# Mutating a minibinder against Host factor-I protein

The target is Host factor-I protein: MKYMHMFFDSILMYLEHYEMPCTFVLSNGKPLKGKVVGRDKYMIYVETEEKQHFLFKSNVMDVIPNEKIDLKTAKESVKNHLSKKTRSGI

The starting binder is: SLPEEIRRLIREVAREARRDPEAREMLRELAELFREAREALRELQALEPRSEEEAEEIAKAIDFAQFIHPMVRHNLRELLAELQQ

In silico complex, binder last:
Amino acid sequence: MKYMHMFFDSILMYLEHYEMPCTFVLSNGKPLKGKVVGRDKYMIYVETEEKQHFLFKSNVMDVIPNEKIDLKTAKESVKNHLSKKTRSGI
Amino acid sequence: SLPEEIRRLIREVAREARRDPEAREMLRELAELFREAREALRELQALEPRSEEEAEEIAKAIDFAQFIHPMVRHNLRELLAELQQ
Repeated sequence: MKYMHMFFDSILMYLEHYEMPCTFVLSNGKPLKGKVVGRDKYMIYVETEEKQHFLFKSNVMDVIPNEKIDLKTAKESVKNHLSKKTRSGI
Repeated sequence: SLPEEIRRLIREVAREARRDPEAREMLRELAELFREAREALRELQALEPRSEEEAEEIAKAIDFAQFIHPMVRHNLRELLAELQQ
């Protein structure tokens, strides 16, 4: 799939923005627990409790956030809040 | 401004994706996310919070809608780069 990497970058941007702890499963099967503190075209910058790591994206097999991510659900929560405010805020 | 840059990128991608149905579908999704974030921001920024809890919830919602902008820009730039190869 020519454009599959674009969804992965969006997840990384979300994890970085919210400083969400996650687990990276590396190509050797080793788990790395930390948070995204930066990224570029080829690498993910990960901070753990003890160290900084610079991971090639090609060496990451899975990214497991500690909390559920749903960009569309978060937008729905925004709309629900607006609805409550405009209709019942008397 | 970032919204103006995103609109420009949408037009550029639309031009380059003329013969790429997968790219056109991705563009449609990104453009929809952008429009929804713009609408949400206009509505949220017009609210006056009635409590500290409500102010915090509104601020979080604004922050998320604002986060959508650089995320959409990034994806449009990547899509454009792939189309121009």

All structures and binding outcomes here are computed predictions, not measurements.

## Binder helices 2 and 3 and the target's aromatic residues

In the starting binder, the first parent sequence, Glu22 rests on target Tyr3, Ala40 grazes target Val78, and Asp63 hydrogen-bonds to target His17. Is predicted binding diminished in the Glu22Thr, Ala40Leu, Asp63Ala mutant?

Result: Yes, greatly, and the parent sequence stays. The mutant cannot be placed reliably on the target. A lost hydrogen bond or crowding by leucine could be responsible.

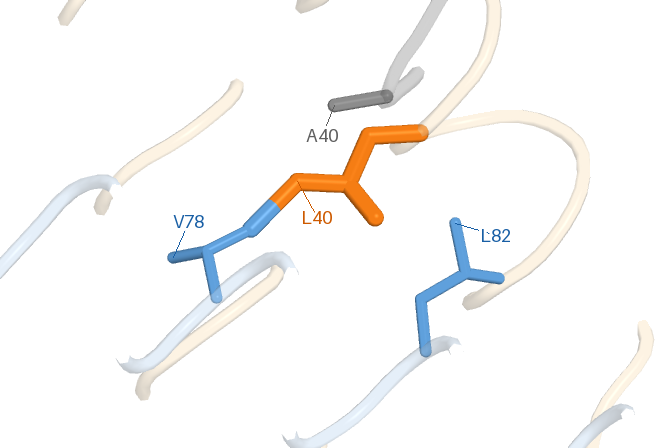
Ala40Leu near target Val78 and Leu82, with the old side chain gray, the new one orange and target residues blue. Each close-up shows one of several predicted models, with close polar atoms joined by dashes; the text follows the consensus of the predictions, so the two can differ.

Binder Phe64 lies against target Tyr14, Tyr18, Leu71 and Ala74, Glu82 meets target Tyr3 and His5, and Leu83 brushes that same Tyr3. Are Phe64Met, Glu82Tyr and Leu83Gln together expected to improve, impair or maintain binding?

Result: They likely impair it and are dropped. Met64 loses target Leu71, Tyr82 trades target His5 for Lys2, and Gln83 hydrogen-bonds to target Tyr3. Flexible methionine may fill the hydrophobic site less well than a ring.

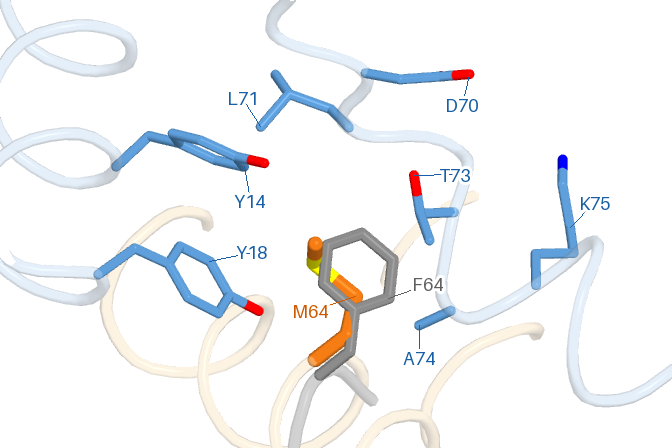
Phe64Met among target Tyr14, Tyr18, Leu71 and Ala74.

Binder Ala37, on helix 2, has no lasting contact with the target. With Ala37Leu, is predicted binding increased, decreased or unchanged?

Result: Decreased, so alanine stays. Leucine finds no stable partner on the target either, and the contacts do not explain the loss.

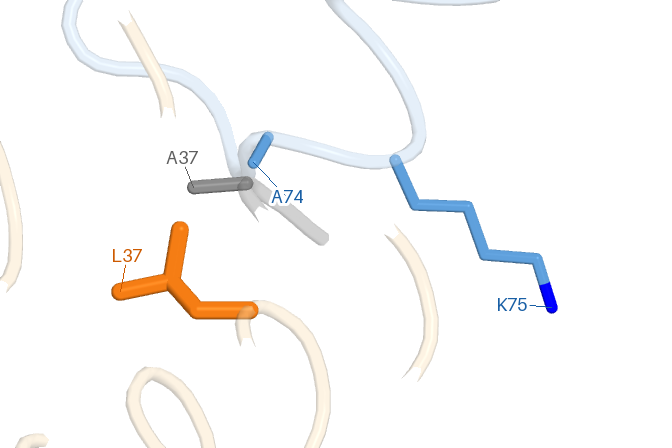
Ala37Leu with target Ala74 and Lys75.

Binder Asp20, in a loop, forms a salt bridge with target Lys2 and a hydrogen bond to target Tyr3, which binder Glu22 also touches. Phe67 covers target Met13, Tyr14 and His17. Would swapping in Asp20Leu, Glu22Ile and Phe67Tyr be a predicted upgrade?

Result: No, a large downgrade, and it is discarded. No dependable bound arrangement emerges. Leucine cannot replace aspartate's polar bonds, and tyrosine's hydroxyl may be awkward to bury.

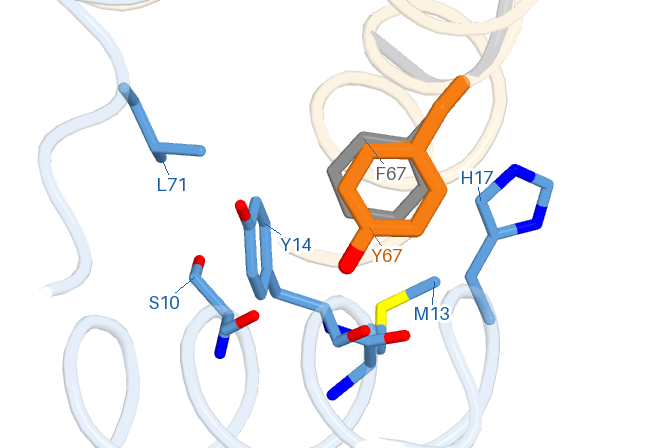
Phe67Tyr, laid onto the earlier design's pose, beside target Met13, Tyr14 and His17.

Binder Glu43 touches target Leu82, Leu44 touches target Val78, and Phe64 sits between target Tyr18 and Leu71 and their neighbours. Do Glu43Lys, Leu44Val and Phe64Tyr favour or disfavour modelled binding?

Result: They disfavour it and are not kept. Lys43 lets go of the target, Val44 scarcely reaches target Val78, and Tyr64 retains only target Ala74. Thinner packing at any of these sites could explain it.

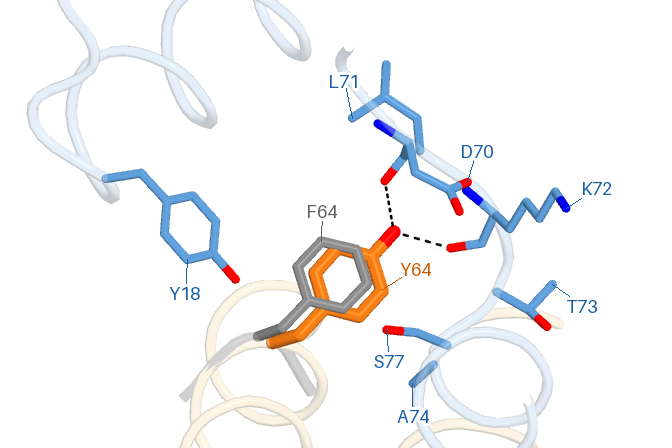
Phe64Tyr near target Tyr18, Leu71 and Ala74.

Binder Leu44 contacts target Val78, Asn75 touches target Met6 and hydrogen-bonds to target Ser10, and Leu79 leans on target Tyr3. Is computed binding diminished by Leu44Phe, Asn75His and Leu79Gln?

Result: Yes, severely, leaving the parent sequence in place. The mutant's position on the target is uncertain. The larger rings may not fit, and glutamine gives up hydrophobic surface.

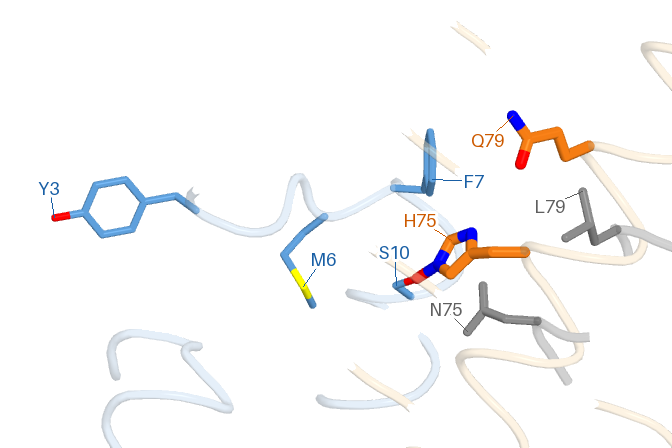
Asn75His and Leu79Gln with target Tyr3, Met6, Phe7 and Ser10.

## The target's Val78 helix and N-terminal region

Binder Glu36 forms a salt bridge with target Lys75, Ile58 touches target His81, and Glu82 meets target Tyr3 and His5. Are Glu36Trp, Ile58Gln and Glu82Ile expected to improve, impair or maintain binding?

Result: They likely improve it, and this mutant becomes the parent sequence. Trp36 spans target Lys75 and Val78, Gln58 adds a hydrogen bond to target His81, and Ile82 nestles among target Lys2, Tyr3, His5 and Met6. Binder Glu78 also gains a hydrogen bond to target His5. Broader nonpolar contact plausibly outweighs the lost salt bridge, though no single mutation can take the credit.

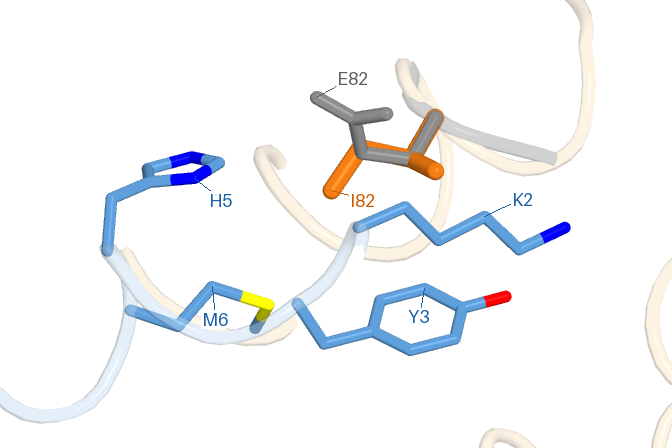
Glu82Ile among target Lys2, Tyr3, His5 and Met6.

Binder Ala61, on helix 3, touches target Val78. With Ala61His, is predicted binding increased, decreased or unchanged?

Result: Increased, and His61 joins the parent sequence. Its ring reaches target Ser77, Val78 and His81. Nearby, binder Glu57 replaces Gln58 in packing against target His81 and loses its salt bridge to target Lys84. The ring probably fills space that a methyl group leaves empty.

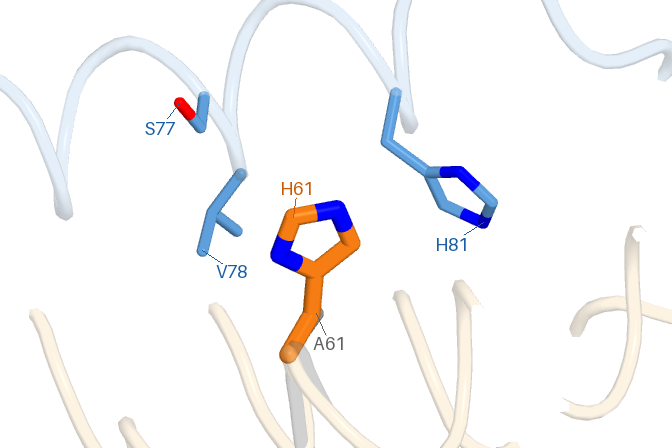
Ala61His facing target Ser77, Val78 and His81.

Binder Leu33 lies against target Lys75, Pro70 skims target Met13, and Met71 now touches target Ser10. Would swapping in Leu33Gln, Pro70Ser and Met71Leu be a predicted upgrade?

Result: Yes, an upgrade, and all three enter the parent sequence. Binder Leu71 contacts target Ser10 and Met13, while Gln33 and Ser70 only brush target Lys75 and Met13, respectively. Branched leucine may fit this helix more snugly, but its effect is not isolated, and removing a proline could also steady helix 3.

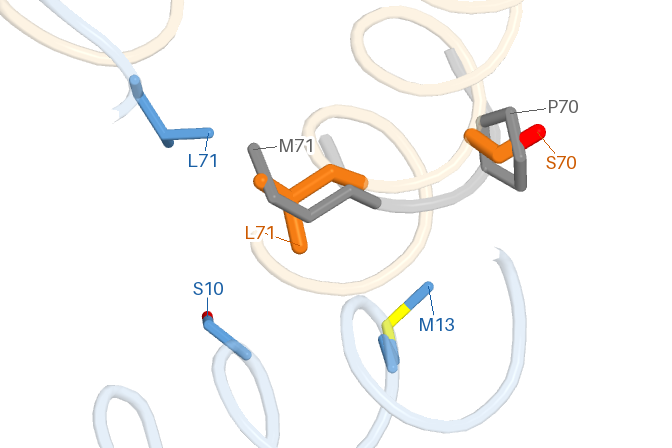
Binder Met71Leu and Pro70Ser near target Ser10, Met13 and Leu71.

Binder Trp36 covers target Lys75 and Val78, His61 covers target Ser77, Val78 and His81, and binder Leu71 meets target Ser10 and Met13. Do the reversions Trp36Glu, His61Ala and Leu71Met favour or disfavour modelled binding?

Result: They strongly disfavour it and are rejected. Glu36 and Ala61 hardly reach the target, and Met71 loses target Met13. This fits a shared role for the three replaced side chains in covering the target's helices.

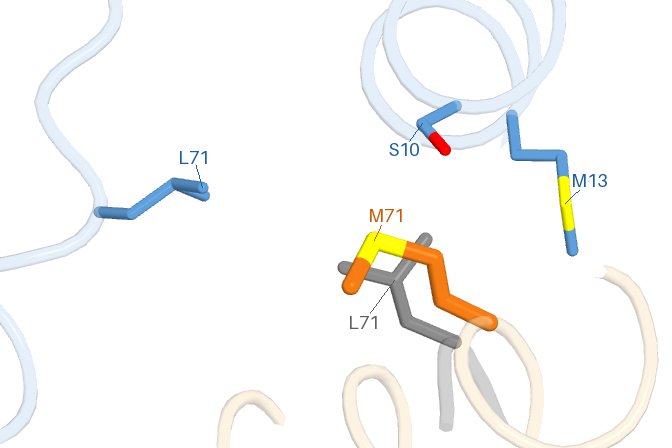
Binder Leu71Met beside target Ser10, Met13 and Leu71.

Binder Trp36 rests on target Lys75 and Val78, loop residue Leu47 meets target Leu82 and Lys85, and Gln58 now only grazes target His81. Is predicted binding diminished by Trp36Lys, Leu47Ile and Gln58Phe?

Result: Yes, sharply, so none is kept. Lys36 loses target Val78 and Ile47 loses target Lys85, although Phe58 settles against target His81. Binder Glu43 and Leu44 also part from target Leu82. A lysine beside target Lys75 may add repulsion to the poorer packing.

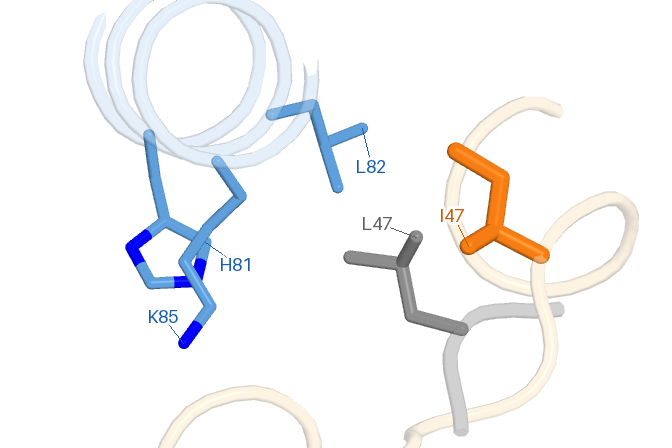
Leu47Ile near target His81, Leu82 and Lys85.

## The middle and edges of the interface

Binder Glu22 touches target Tyr3, Phe64 now lies against target Leu71, Ala74 and Lys75, and Asn75 engages target Met6 and Ser10. Are Glu22Asp, Phe64Val and Asn75Ala expected to improve, impair or maintain binding?

Result: They likely impair it, and the parent sequence stands. Asp22 keeps target Tyr3, Val64 meets target Ala74 and Val78, and Ala75 only skims target Met6. New contacts elsewhere apparently fail to offset the missing ring and the lost hydrogen bond to target Ser10.

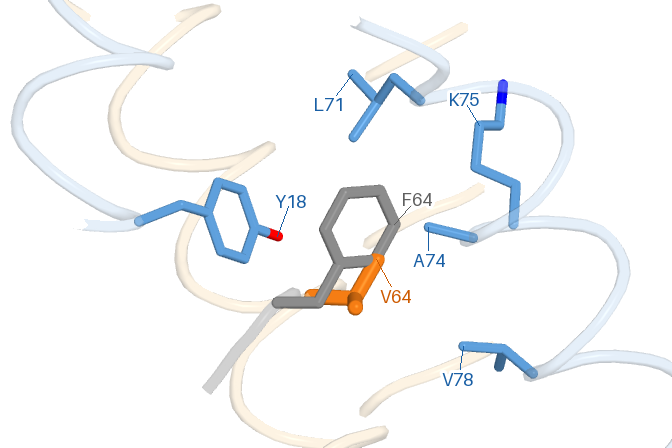
Phe64Val among target Tyr18, Leu71, Ala74, Lys75 and Val78.

Binder Trp36 spans target Lys75 and Val78, and Gln58 brushes target His81. Binder Glu78 hydrogen-bonds to target His5 and touches target Met6, but sits near the like-charged target Asp9. With Trp36Arg, Gln58Arg and Glu78Met, is predicted binding increased, decreased or unchanged?

Result: Greatly decreased, and the mutant is dropped. Met78 lies along target His5, Met6 and Asp9, but Arg36 merely grazes target Thr73 and Arg58 has no lasting partner. Losing tryptophan's coverage may outweigh any relief of charge repulsion.

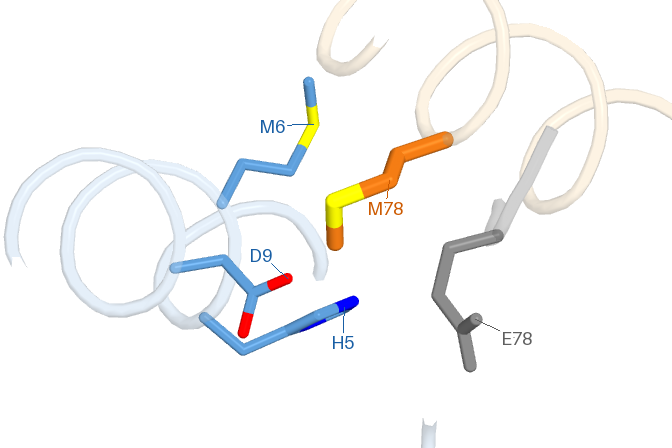
Glu78Met with target His5, Met6 and Asp9.

Binder Glu22, early in helix 2, leans on target Tyr3. Would swapping in Glu22Met be a predicted upgrade?

Result: No, more of a wash, so Glu22 stays. Methionine touches the same tyrosine, suggesting that this contact does not need a charge.

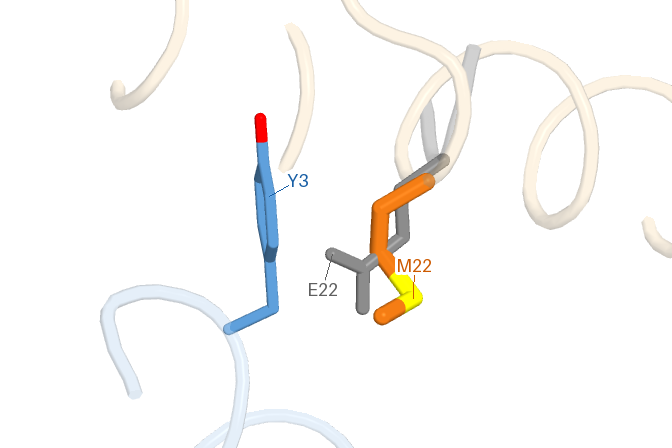
Glu22Met beside target Tyr3.

Binder His61 lies across target Ser77, Val78 and His81. Does His61Tyr favour or disfavour modelled binding?

Result: It does neither, and His61 is retained. Tyrosine reaches the same residues, so either flat ring seems able to fill the space.

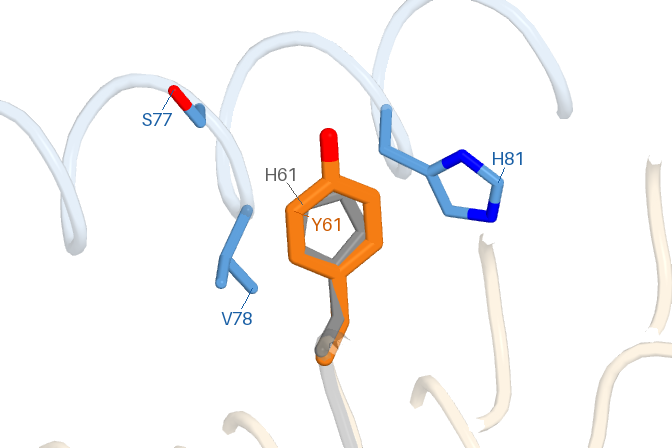
His61Tyr facing target Ser77, Val78 and His81.

Binder Trp36 contacts target Lys75 and Val78, Phe64 contacts target Leu71, Ala74 and Lys75, and Leu79 touches target Tyr3. Is computed binding diminished by Trp36Glu, Phe64Asp and Leu79Phe?

Result: Yes, greatly, and all are discarded. Glu36 forms a salt bridge with target Lys75, Asp64 hydrogen-bonds to target Tyr18, and Phe79 just reaches target Phe7. The polar bonds seem poor substitutes for aromatic packing, perhaps because shielding a charge from water is costly.

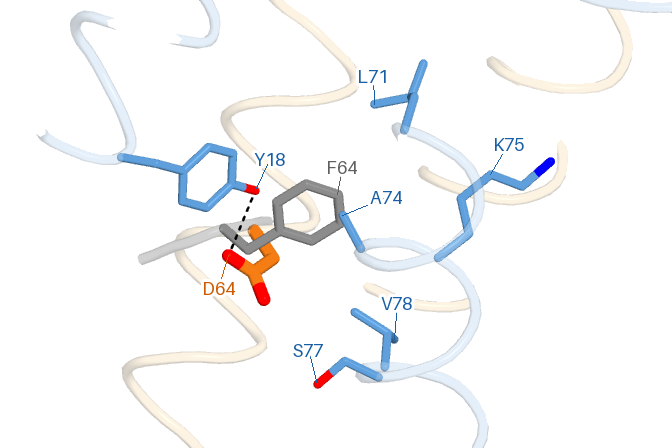
Phe64Asp among target Tyr18, Leu71, Ala74 and Lys75.

Binder His61 covers target Ser77, Val78 and His81, binder Leu71 meets target Ser10 and Met13, and Ile82 touches target Lys2, Tyr3, His5 and Met6. Are His61Gly, Leu71Met and Ile82Glu expected to improve, impair or maintain binding?

Result: They likely impair it severely and are not adopted. Gly61 only skims target Val78, Met71 loses target Met13, and Glu82 hydrogen-bonds to target His5 but gives up target Lys2 and Met6. Reduced packing is a plausible cause, and glycine may also loosen the helix.

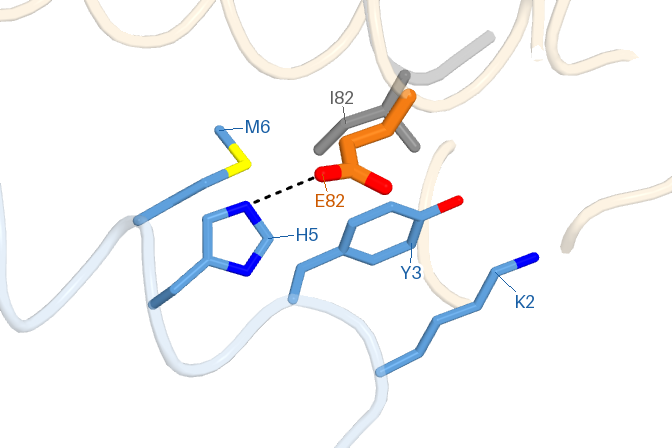
Ile82Glu among target Lys2, Tyr3, His5 and Met6.

Binder Gln58 makes only glancing contact with target His81. With Gln58Arg alone, is predicted binding increased, decreased or unchanged?

Result: Essentially unchanged, so Gln58 stays. Arginine is just as peripheral, although binder His61 gains hydrogen bonds to target Ser77 and His81. The earlier loss with Trp36Arg, Gln58Arg and Glu78Met therefore probably owes more to the other two mutations.

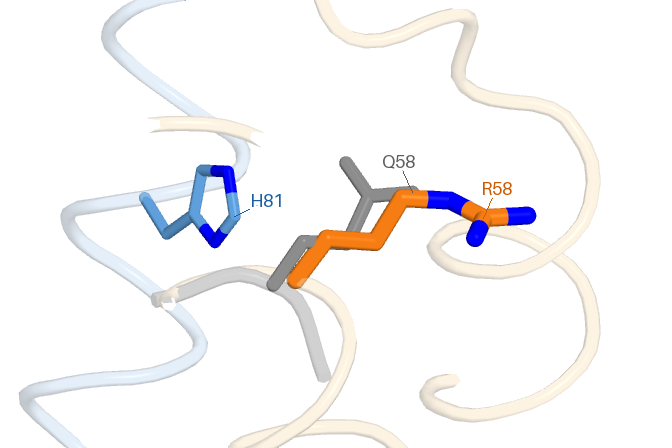
Gln58Arg beside target His81.

Binder Trp36 rests on target Lys75 and Val78, Phe67 on target Met13, Tyr14 and His17, and Leu79 on target Tyr3. Would swapping in Trp36Phe, Phe67Leu and Leu79Ala be a predicted upgrade?

Result: No, a large downgrade, and the parent sequence stands. Phe36 trades target Val78 for Ala74, Leu67 trades target Met13 for Tyr18, and Ala79 trades target Tyr3 for Met6. All are still nonpolar but smaller, which suggests that size and shape matter as well as hydrophobicity.

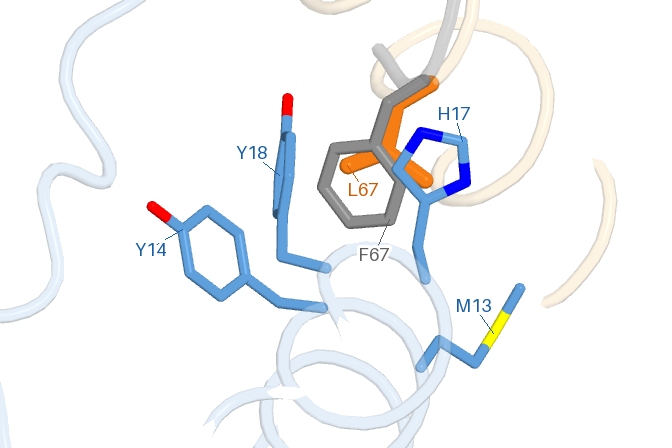
Phe67Leu with target Met13, Tyr14, His17 and Tyr18.

## The whole interface

The best design carries Leu33Gln, Glu36Trp, Ile58Gln, Ala61His, Pro70Ser, Met71Leu and Glu82Ile. It is predicted to bind far better than the starting binder, with a confidently modelled interface.

Its sequence is: SLPEEIRRLIREVAREARRDPEAREMLRELAEQFRWAREALRELQALEPRSEEEAEEQAKHIDFAQFIHSLVRHNLRELLAILQQ

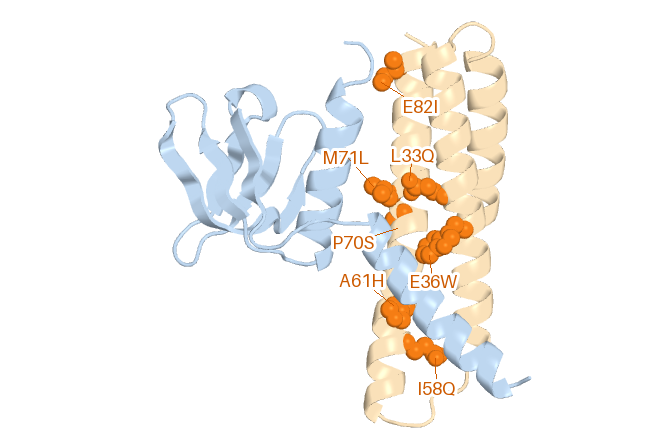
The final complex, with the target pale blue, the binder pale orange and side chains that differ from the start as orange spheres.

The predictions favour broad, well-fitted packing on this target. Along its Val78 helix, they favour tryptophan at binder position 36 and a ring, histidine or tyrosine, at 61. Only the gain at 61 is isolated by a single mutation, so the other preferences are inferred from combinations. In the middle, they favour binder Phe64 against target Leu71 and Ala74, with binder Phe67 and Leu71 around target Met13. Near the target's N-terminus, they favour the aliphatic binder residues Leu79 and Ile82, and at the far end, binder Leu44 and Leu47 against target Leu82.

The favoured design also keeps polar links from binder Asp20 to target Lys2 and Tyr3, from Asp63 to target His17, and from Asn75 to target Ser10. Binder positions 22 and 58 offer some freedom, accepting methionine and arginine, respectively. The predictions argue against a charge at binder position 36, leucine at 37, a tiny residue at 61, and replacing either phenylalanine at 64 or 67.